# Shaping a minibinder against a zebrafish CBM21 domain

A loop methionine, offering its flexible, nonpolar side chain beside a set of β-strands, was the landmark of this site. The target was the CBM21 domain of protein phosphatase 1 regulatory subunit 3C-B from Danio rerio, and the binder had 74 residues. Every structure and binding outcome here came from computation, not experiment.

Target sequence: RNRLKKNLVCLENCIIQERSVTGTVKVSNVSFEKVVHVRITFDSWKSHTDIPCTYMNNVYGCEDVDTFSFSIDLPSFVAPHEQVEFCLSYKTHDMTYWDNNDGKNYKLV

Starting binder: SFFFGLSAKQRGNLTPRQRIIAFLLRLIHLLNRMLRAAKEEGASEGAIEYIKALIEIAQATAQFLMKQEREDRN

Predicted complex (target, then binder):
Amino acid sequence: RNRLKKNLVCLENCIIQERSVTGTVKVSNVSFEKVVHVRITFDSWKSHTDIPCTYMNNVYGCEDVDTFSFSIDLPSFVAPHEQVEFCLSYKTHDMTYWDNNDGKNYKLV
Amino acid sequence: SFFFGLSAKQRGNLTPRQRIIAFLLRLIHLLNRMLRAAKEEGASEGAIEYIKALIEIAQATAQFLMKQEREDRN
Repeated sequence: RNRLKKNLVCLENCIIQERSVTGTVKVSNVSFEKVVHVRITFDSWKSHTDIPCTYMNNVYGCEDVDTFSFSIDLPSFVAPHEQVEFCLSYKTHDMTYWDNNDGKNYKLV
Repeated sequence: SFFFGLSAKQRGNLTPRQRIIAFLLRLIHLLNRMLRAAKEEGASEGAIEYIKALIEIAQATAQFLMKQEREDRN
């Protein structure tokens, strides 16, 4: 995705199931130190949770791009009309980069 | 870029391959928690290496299926 060139982090895959969301995140390999989180809300950003993503070994990717995976357990109940959405953060060196889907976030509801 | 089930309205439309990918990603998360717990409890080097091997197999399988998903969409 062209977004990786601009933001250094982008959502690659996202699979939504009844009780979970799983997916992968691609980041530009610009330093050794990489911290990737999914920032998710279940209450229209009244609060949020940061879920750490896990590095995946690079079997089929190129050396310039690393892949991280995530698995988020969904709550059994979300109040009606609440927005459920997430964005991605990538902290490398002393810089933090975000993929917020061009300001719209990635919406689950 | 290959597939998105991004809304609750689309949850039931996953292919068997996509469901297997989701299962593997969840399994990788579980295995990483198990590895962390094993290290904190001082498990043997052999037990730690076994868990690492399972993670590698699950990751390689998931990446293969995601690659196949990409190729089938092209």

Target residues are always marked as such; all others belong to the binder. Initially, the binder's first helix laid I21 and A22 against target I15, and L25 across target T22, G23 and T24. In the second helix, Q59 and Q63 touched that methionine, target M56, and hydrogen-bonded to the nearby backbone. The N-terminal loop ran alongside target residues 13 to 18.

## 1. I21Y and N32Y

Two first-helix changes, I21Y and N32Y, left predicted binding about the same. Y21 kept the contact with target I15 and added a hydrogen bond to target N13, while Y32 met target T54 more fully. However, G5 lost its backbone bond to target I16 and R11 its salt bridge to target E18, perhaps cancelling the gains. The start remained the working design.

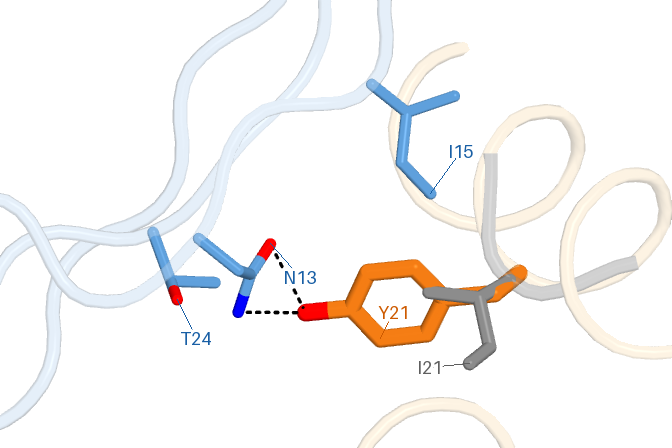
I21Y is shown with the old side chain gray, the new one orange, and target N13, I15 and T24 blue. In every panel, a dashed line is a polar contact in that particular model; the description keeps to bonds found in a majority of the models.

## 2. S7R and H29E

With S7R in the N-terminal loop and H29E in the first helix, predicted binding was slightly stronger. R7 had no lasting contact, and E29 rested against target S71 as histidine had. The pose shifted, but the contacts did not explain the gain. Both changes entered the working design.

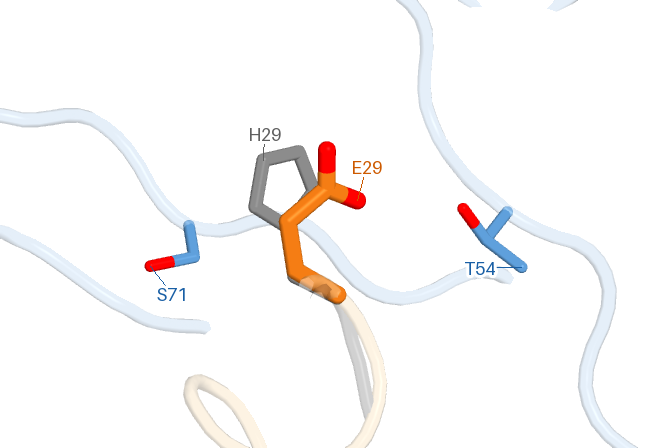
H29E is shown with target T54 and S71.

## 3. R11W and Q63K

Combining R11W and Q63K gave a poorer predicted binder, which was dropped. In the loop, W11 gained contact with target Q17 and E18. K63 still reached target M56 and N57 but lost target V59 and Y60. Lysine cannot accept hydrogen bonds as glutamine's amide can, and may have fitted this loop less well, though neither change was isolated.

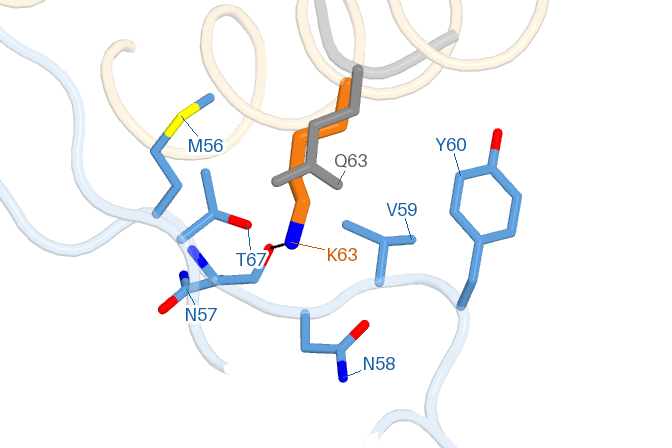
Q63K appears beside target M56 through Y60 and T67.

## 4. F2N and A62L

Predicted binding was weaker with F2N and A62L. Neither position had held a steady contact; now N2 grazed target I16 and L108, and L62 reached from the second helix to target M56. As the binder shifted, L25 left target T24 and K67 left target Y60, possibly outweighing the new nonpolar contact. The variant was set aside.

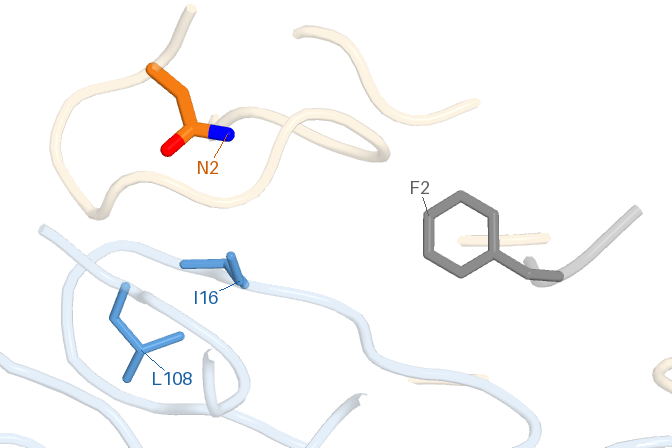
F2N is shown with target I16 and L108, the old binder overlaid on the new pose.

## 5. K9M, L30R and N32D

The variant carrying K9M, L30R and N32D was a better predicted binder and became the working design. K9 had lacked a steady partner, whereas M9, in a short strand, nestled among target C14, I16, F86, Y106, K107 and L108 and formed backbone hydrogen bonds with target K107 and V109. An uncharged, flexible chain plausibly suited this largely nonpolar patch.

On the first helix, R30 took over from R26 in a salt bridge to target D73, and D32 turned a marginal contact with target T54 into a hydrogen bond. Any of the three changes could have contributed.

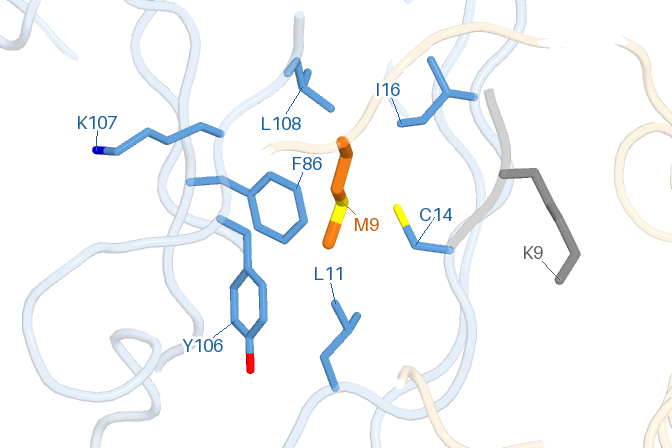
K9M is shown among target L11, C14, I16, F86 and Y106 through L108, the old binder overlaid on the new pose.

## 6. L6F, R7S and I55L

L6F, R7S and I55L made little difference to predicted binding and were not kept. The larger F6 settled against target R1 and Y106, but S7 stayed peripheral and L55, in the second helix, found no steady partner. M9 lost target I16, so contacts seemed to be traded more than added.

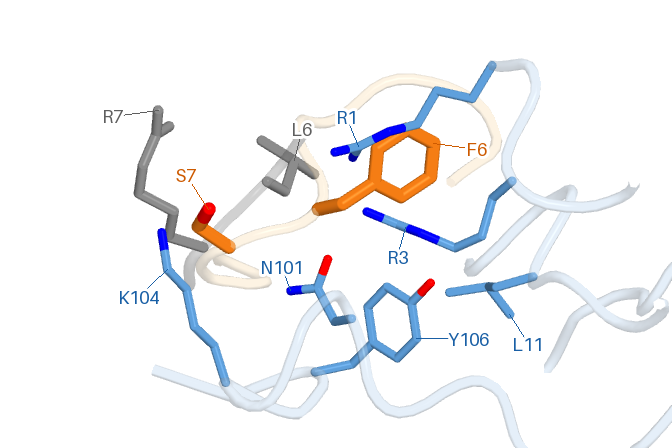
L6F and R7S appear with target R1, R3, L11, N101, K104 and Y106.

## 7. F2K, R26Y and Q63V

After F2K, R26Y and Q63V, predicted binding was essentially unchanged, and the working design stood. K2 made no lasting contact, and Y26 lacked arginine's hydrogen bond to target Q17. V63 touched target V59, but its nonpolar side chain could not bond to the loop backbone. The contacts did not explain why these losses were tolerated.

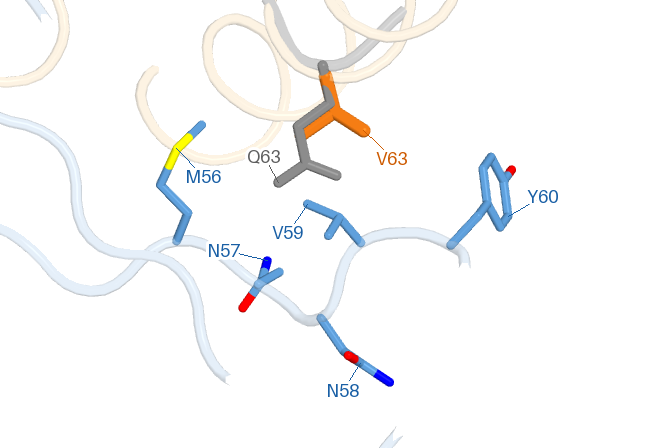
Q63V is shown beside target M56 through Y60.

## 8. F2N and A8I

Pairing F2N with A8I produced a comparable predicted binder, which was not adopted. N2 only skimmed the target. I8 leaned on target I15 and formed backbone bonds with target C14 and I15, while M9 lost those with target K107 and V109. The binder's strand apparently exchanged one pairing for another.

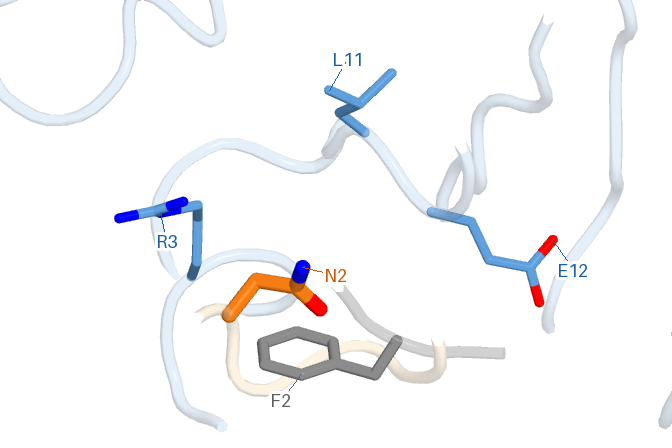
F2N is shown with target R3, L11 and E12, the old binder overlaid on the new pose.

## 9. F2N and A62L

F2N and A62L were tried on the current working design, and predicted binding was stronger. N2 had no steady contact, while L62 again reached target M56, as the shorter alanine had not. The pose shifted: M9 gave up its backbone bonds, Q10 paired with the backbone of target C14 and I16, and R11 bonded to that of target L108.

Both changes were carried forward. The same pair had weakened predicted binding in variant 4, so its value appeared to depend on the changes adopted in variant 5.

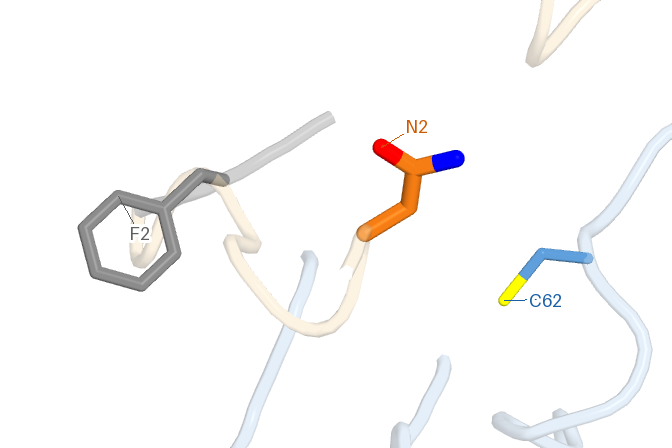
F2N is shown with target C62, the old binder overlaid on the new pose.

## 10. N2S and Q18L

Predicted binding held level with N2S and Q18L, and neither was retained. S2 made only glancing contacts, and L18, in the first helix, brushed target I15 just as glutamine had. Both probably sat too far out to matter much.

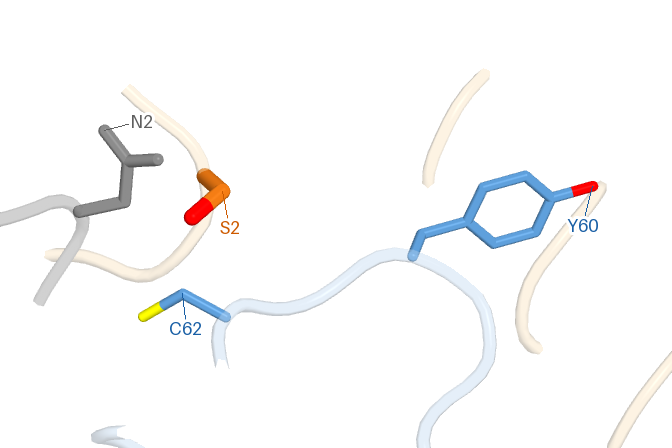
N2S is shown with target Y60 and C62, the old binder overlaid on the new pose.

## 11. I28Q and M66E

I28Q and M66E yielded a far poorer predicted binder and were discarded. Q28 gained a hydrogen bond to target S69. In the second helix, however, M66 had covered target N13 and T24, and its replacement put a negative charge near target E12. Repulsion and lost packing were likely causes, although I28Q could have contributed.

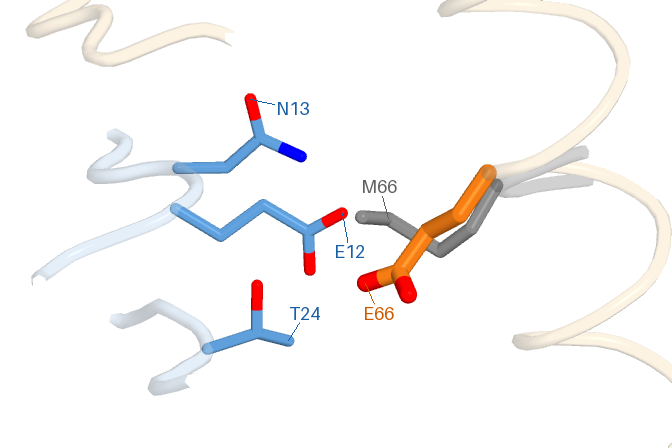
M66E appears with target E12, N13 and T24.

## 12. A22T and K67Y

With A22T and K67Y, predicted binding was weaker, so the working design stayed. T22 still touched target I15 and bonded to target Q17, but R26 lost its own bond to that residue. Y67 gave up lysine's contact with target Y60. The new hydrogen bond may merely have replaced an old one while packing suffered.

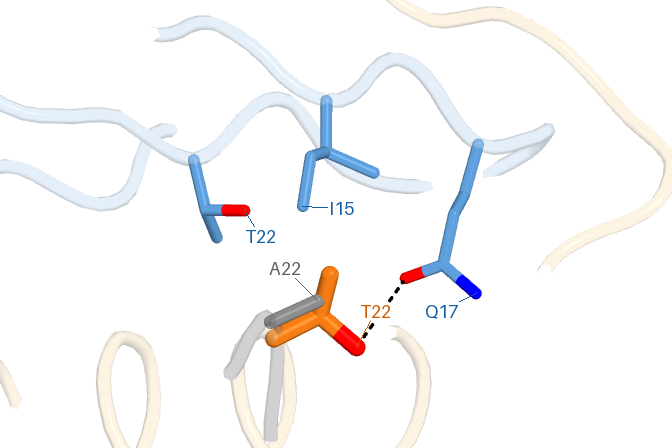
A22T is shown with target I15, Q17 and T22.

## 13. D32S and R73N

D32S and R73N made predicted binding far weaker and were rejected. S32 retained the hydrogen bond to target T54 but no longer fitted closely against it. Near the end of the second helix, N73 lost arginine's bond to target N13. Shorter side chains may have loosened both sites, and Q10 also lost its pairing with target C14.

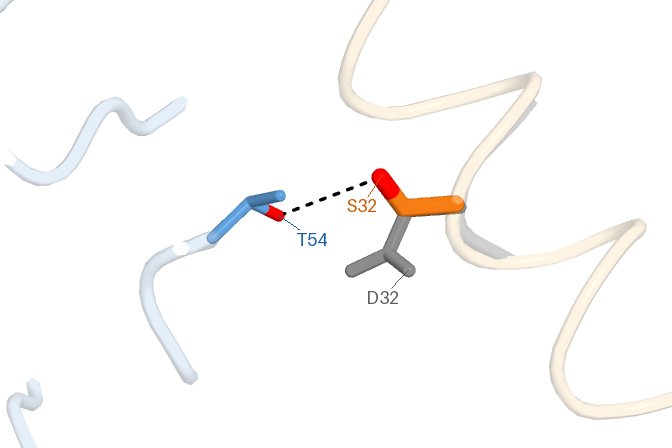
D32S is shown beside target T54.

## 14. L25P, M66L and R73Q

The combination of L25P, M66L and R73Q was a poorer predicted binder and went no further. P25 kept target T22 but lost target G23, and proline, lacking a backbone NH, probably strained the first helix. L66 preserved methionine's contacts, whereas Q73 lost the bond to target N13, another possible cost.

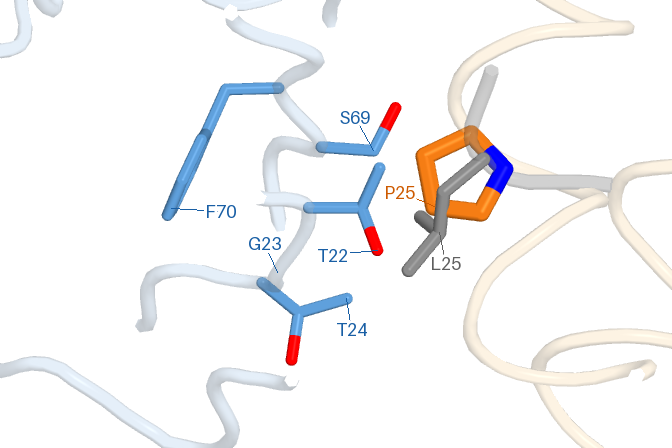
L25P appears with target T22, G23, T24, S69 and F70.

## 15. R11D and E71A

Predicted binding weakened with R11D and E71A, and both were left behind. R11 had bonded to the backbone of target K107 and L108, a donor role that aspartate's charged side chain cannot fill. D11 instead paired its backbone with target I16, and M9 slipped from its nonpolar patch. Position 71 had no steady contact either way, making R11D the likelier cause.

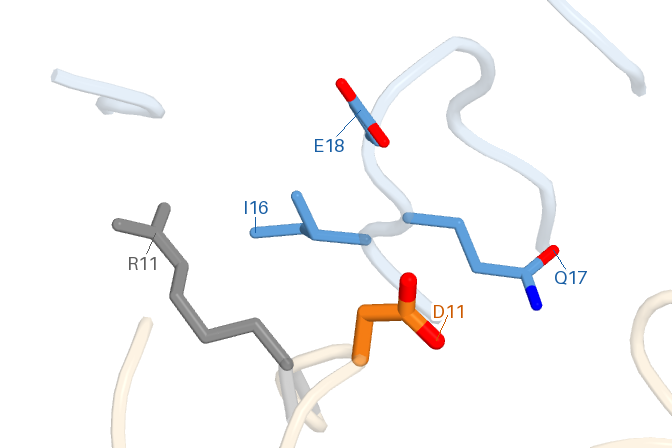
R11D is shown with target I16, Q17 and E18, the old binder overlaid on the new pose.

## 16. S1H and N2K

At the N-terminus, S1H and N2K gave what was probably a poorer predicted binder, and it was not kept. H1 only grazed target K5, and position 2 remained without a partner. M9 lost target I16 and R11 lost its bond to target L108, suggesting that any effect was indirect.

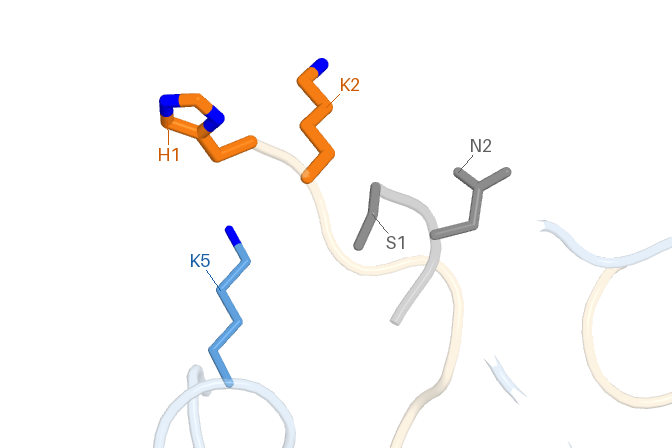
S1H and N2K are shown with target K5, the old binder overlaid on the new pose.

## 17. M9L, R19N and Q59L

Together, M9L, R19N and Q59L left predicted binding far weaker and were dropped. The binder could not be placed reliably, so only the old contacts offered clues. Branched leucine may have fitted the M9 patch poorly, and at position 59 it could not reproduce glutamine's bonds to the backbone of target Y55 and N57. R19 had been marginal.

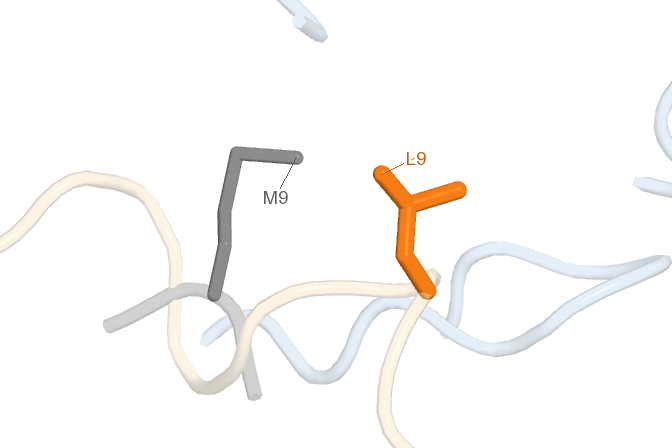
M9L is shown with the old binder overlaid on the new pose and no target residue near enough to draw.

## 18. L25W and D32S

L25W with D32S made a far poorer predicted binder, leaving the working design intact. No dependable pose emerged. L25 had lain against target T22 and G23, where tryptophan may have been too bulky. Yet D32S had also appeared in variant 13, so the loss could not be assigned to tryptophan alone.

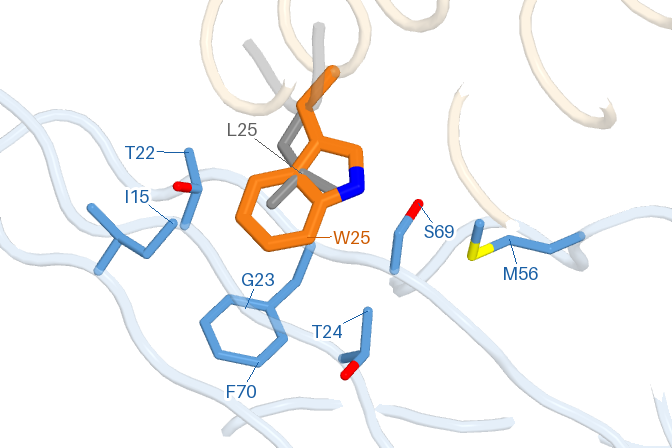
L25W appears with target I15, T22, G23, T24, M56, S69 and F70.

## The resulting design and the target's preferences

Variant 9 was the best overall, a far better predicted binder than the start, with a confidently modelled interface. It carried F2N, S7R, K9M, H29E, L30R, N32D and A62L.

Final binder: SNFFGLRAMQRGNLTPRQRIIAFLLRLIERLDRMLRAAKEEGASEGAIEYIKALIEIAQATLQFLMKQEREDRN

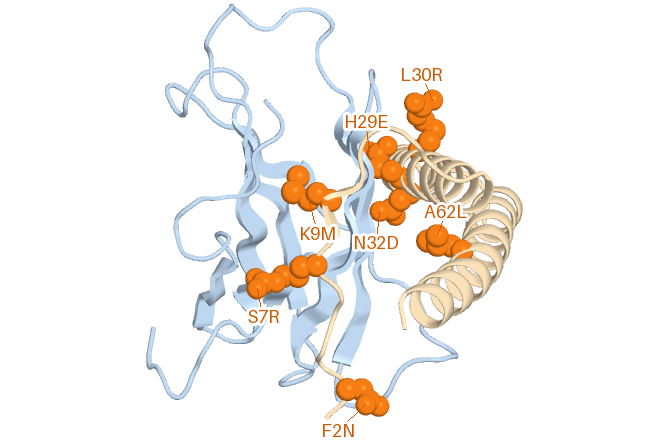
The final complex shows the target in pale blue, the binder in pale orange, and side chains differing from the start as orange spheres.

Because changes came in groups, preferences at single positions were inferences. The predictions favored a short strand at binder positions 8 to 10, paired with the backbone of target E12, C14 and I16. It placed flexible, nonpolar M9 against target C14, I16 and Y106, with R11 donating hydrogen bonds nearby.

On the first helix, they favored nonpolar residues at 21 and 22 over target I15, leucine at 25 against target T22 and G23, and aspartate at 32 beside target T54. On the second, they favored leucine at 62 against target M56, flanked by backbone-binding glutamines at 59 and 63, although valine at 63 was tolerated in one combination. A nonpolar residue at 66, lysine at 67 against target Y60, and arginines at 70 and 73 reaching target E12 and N13 completed that face.

The predictions argued against negative charge at 11 or 66, proline or a bulky ring at 25, and shorter side chains at 32 and 73. Extra contacts from the binder's first few residues brought no consistent benefit.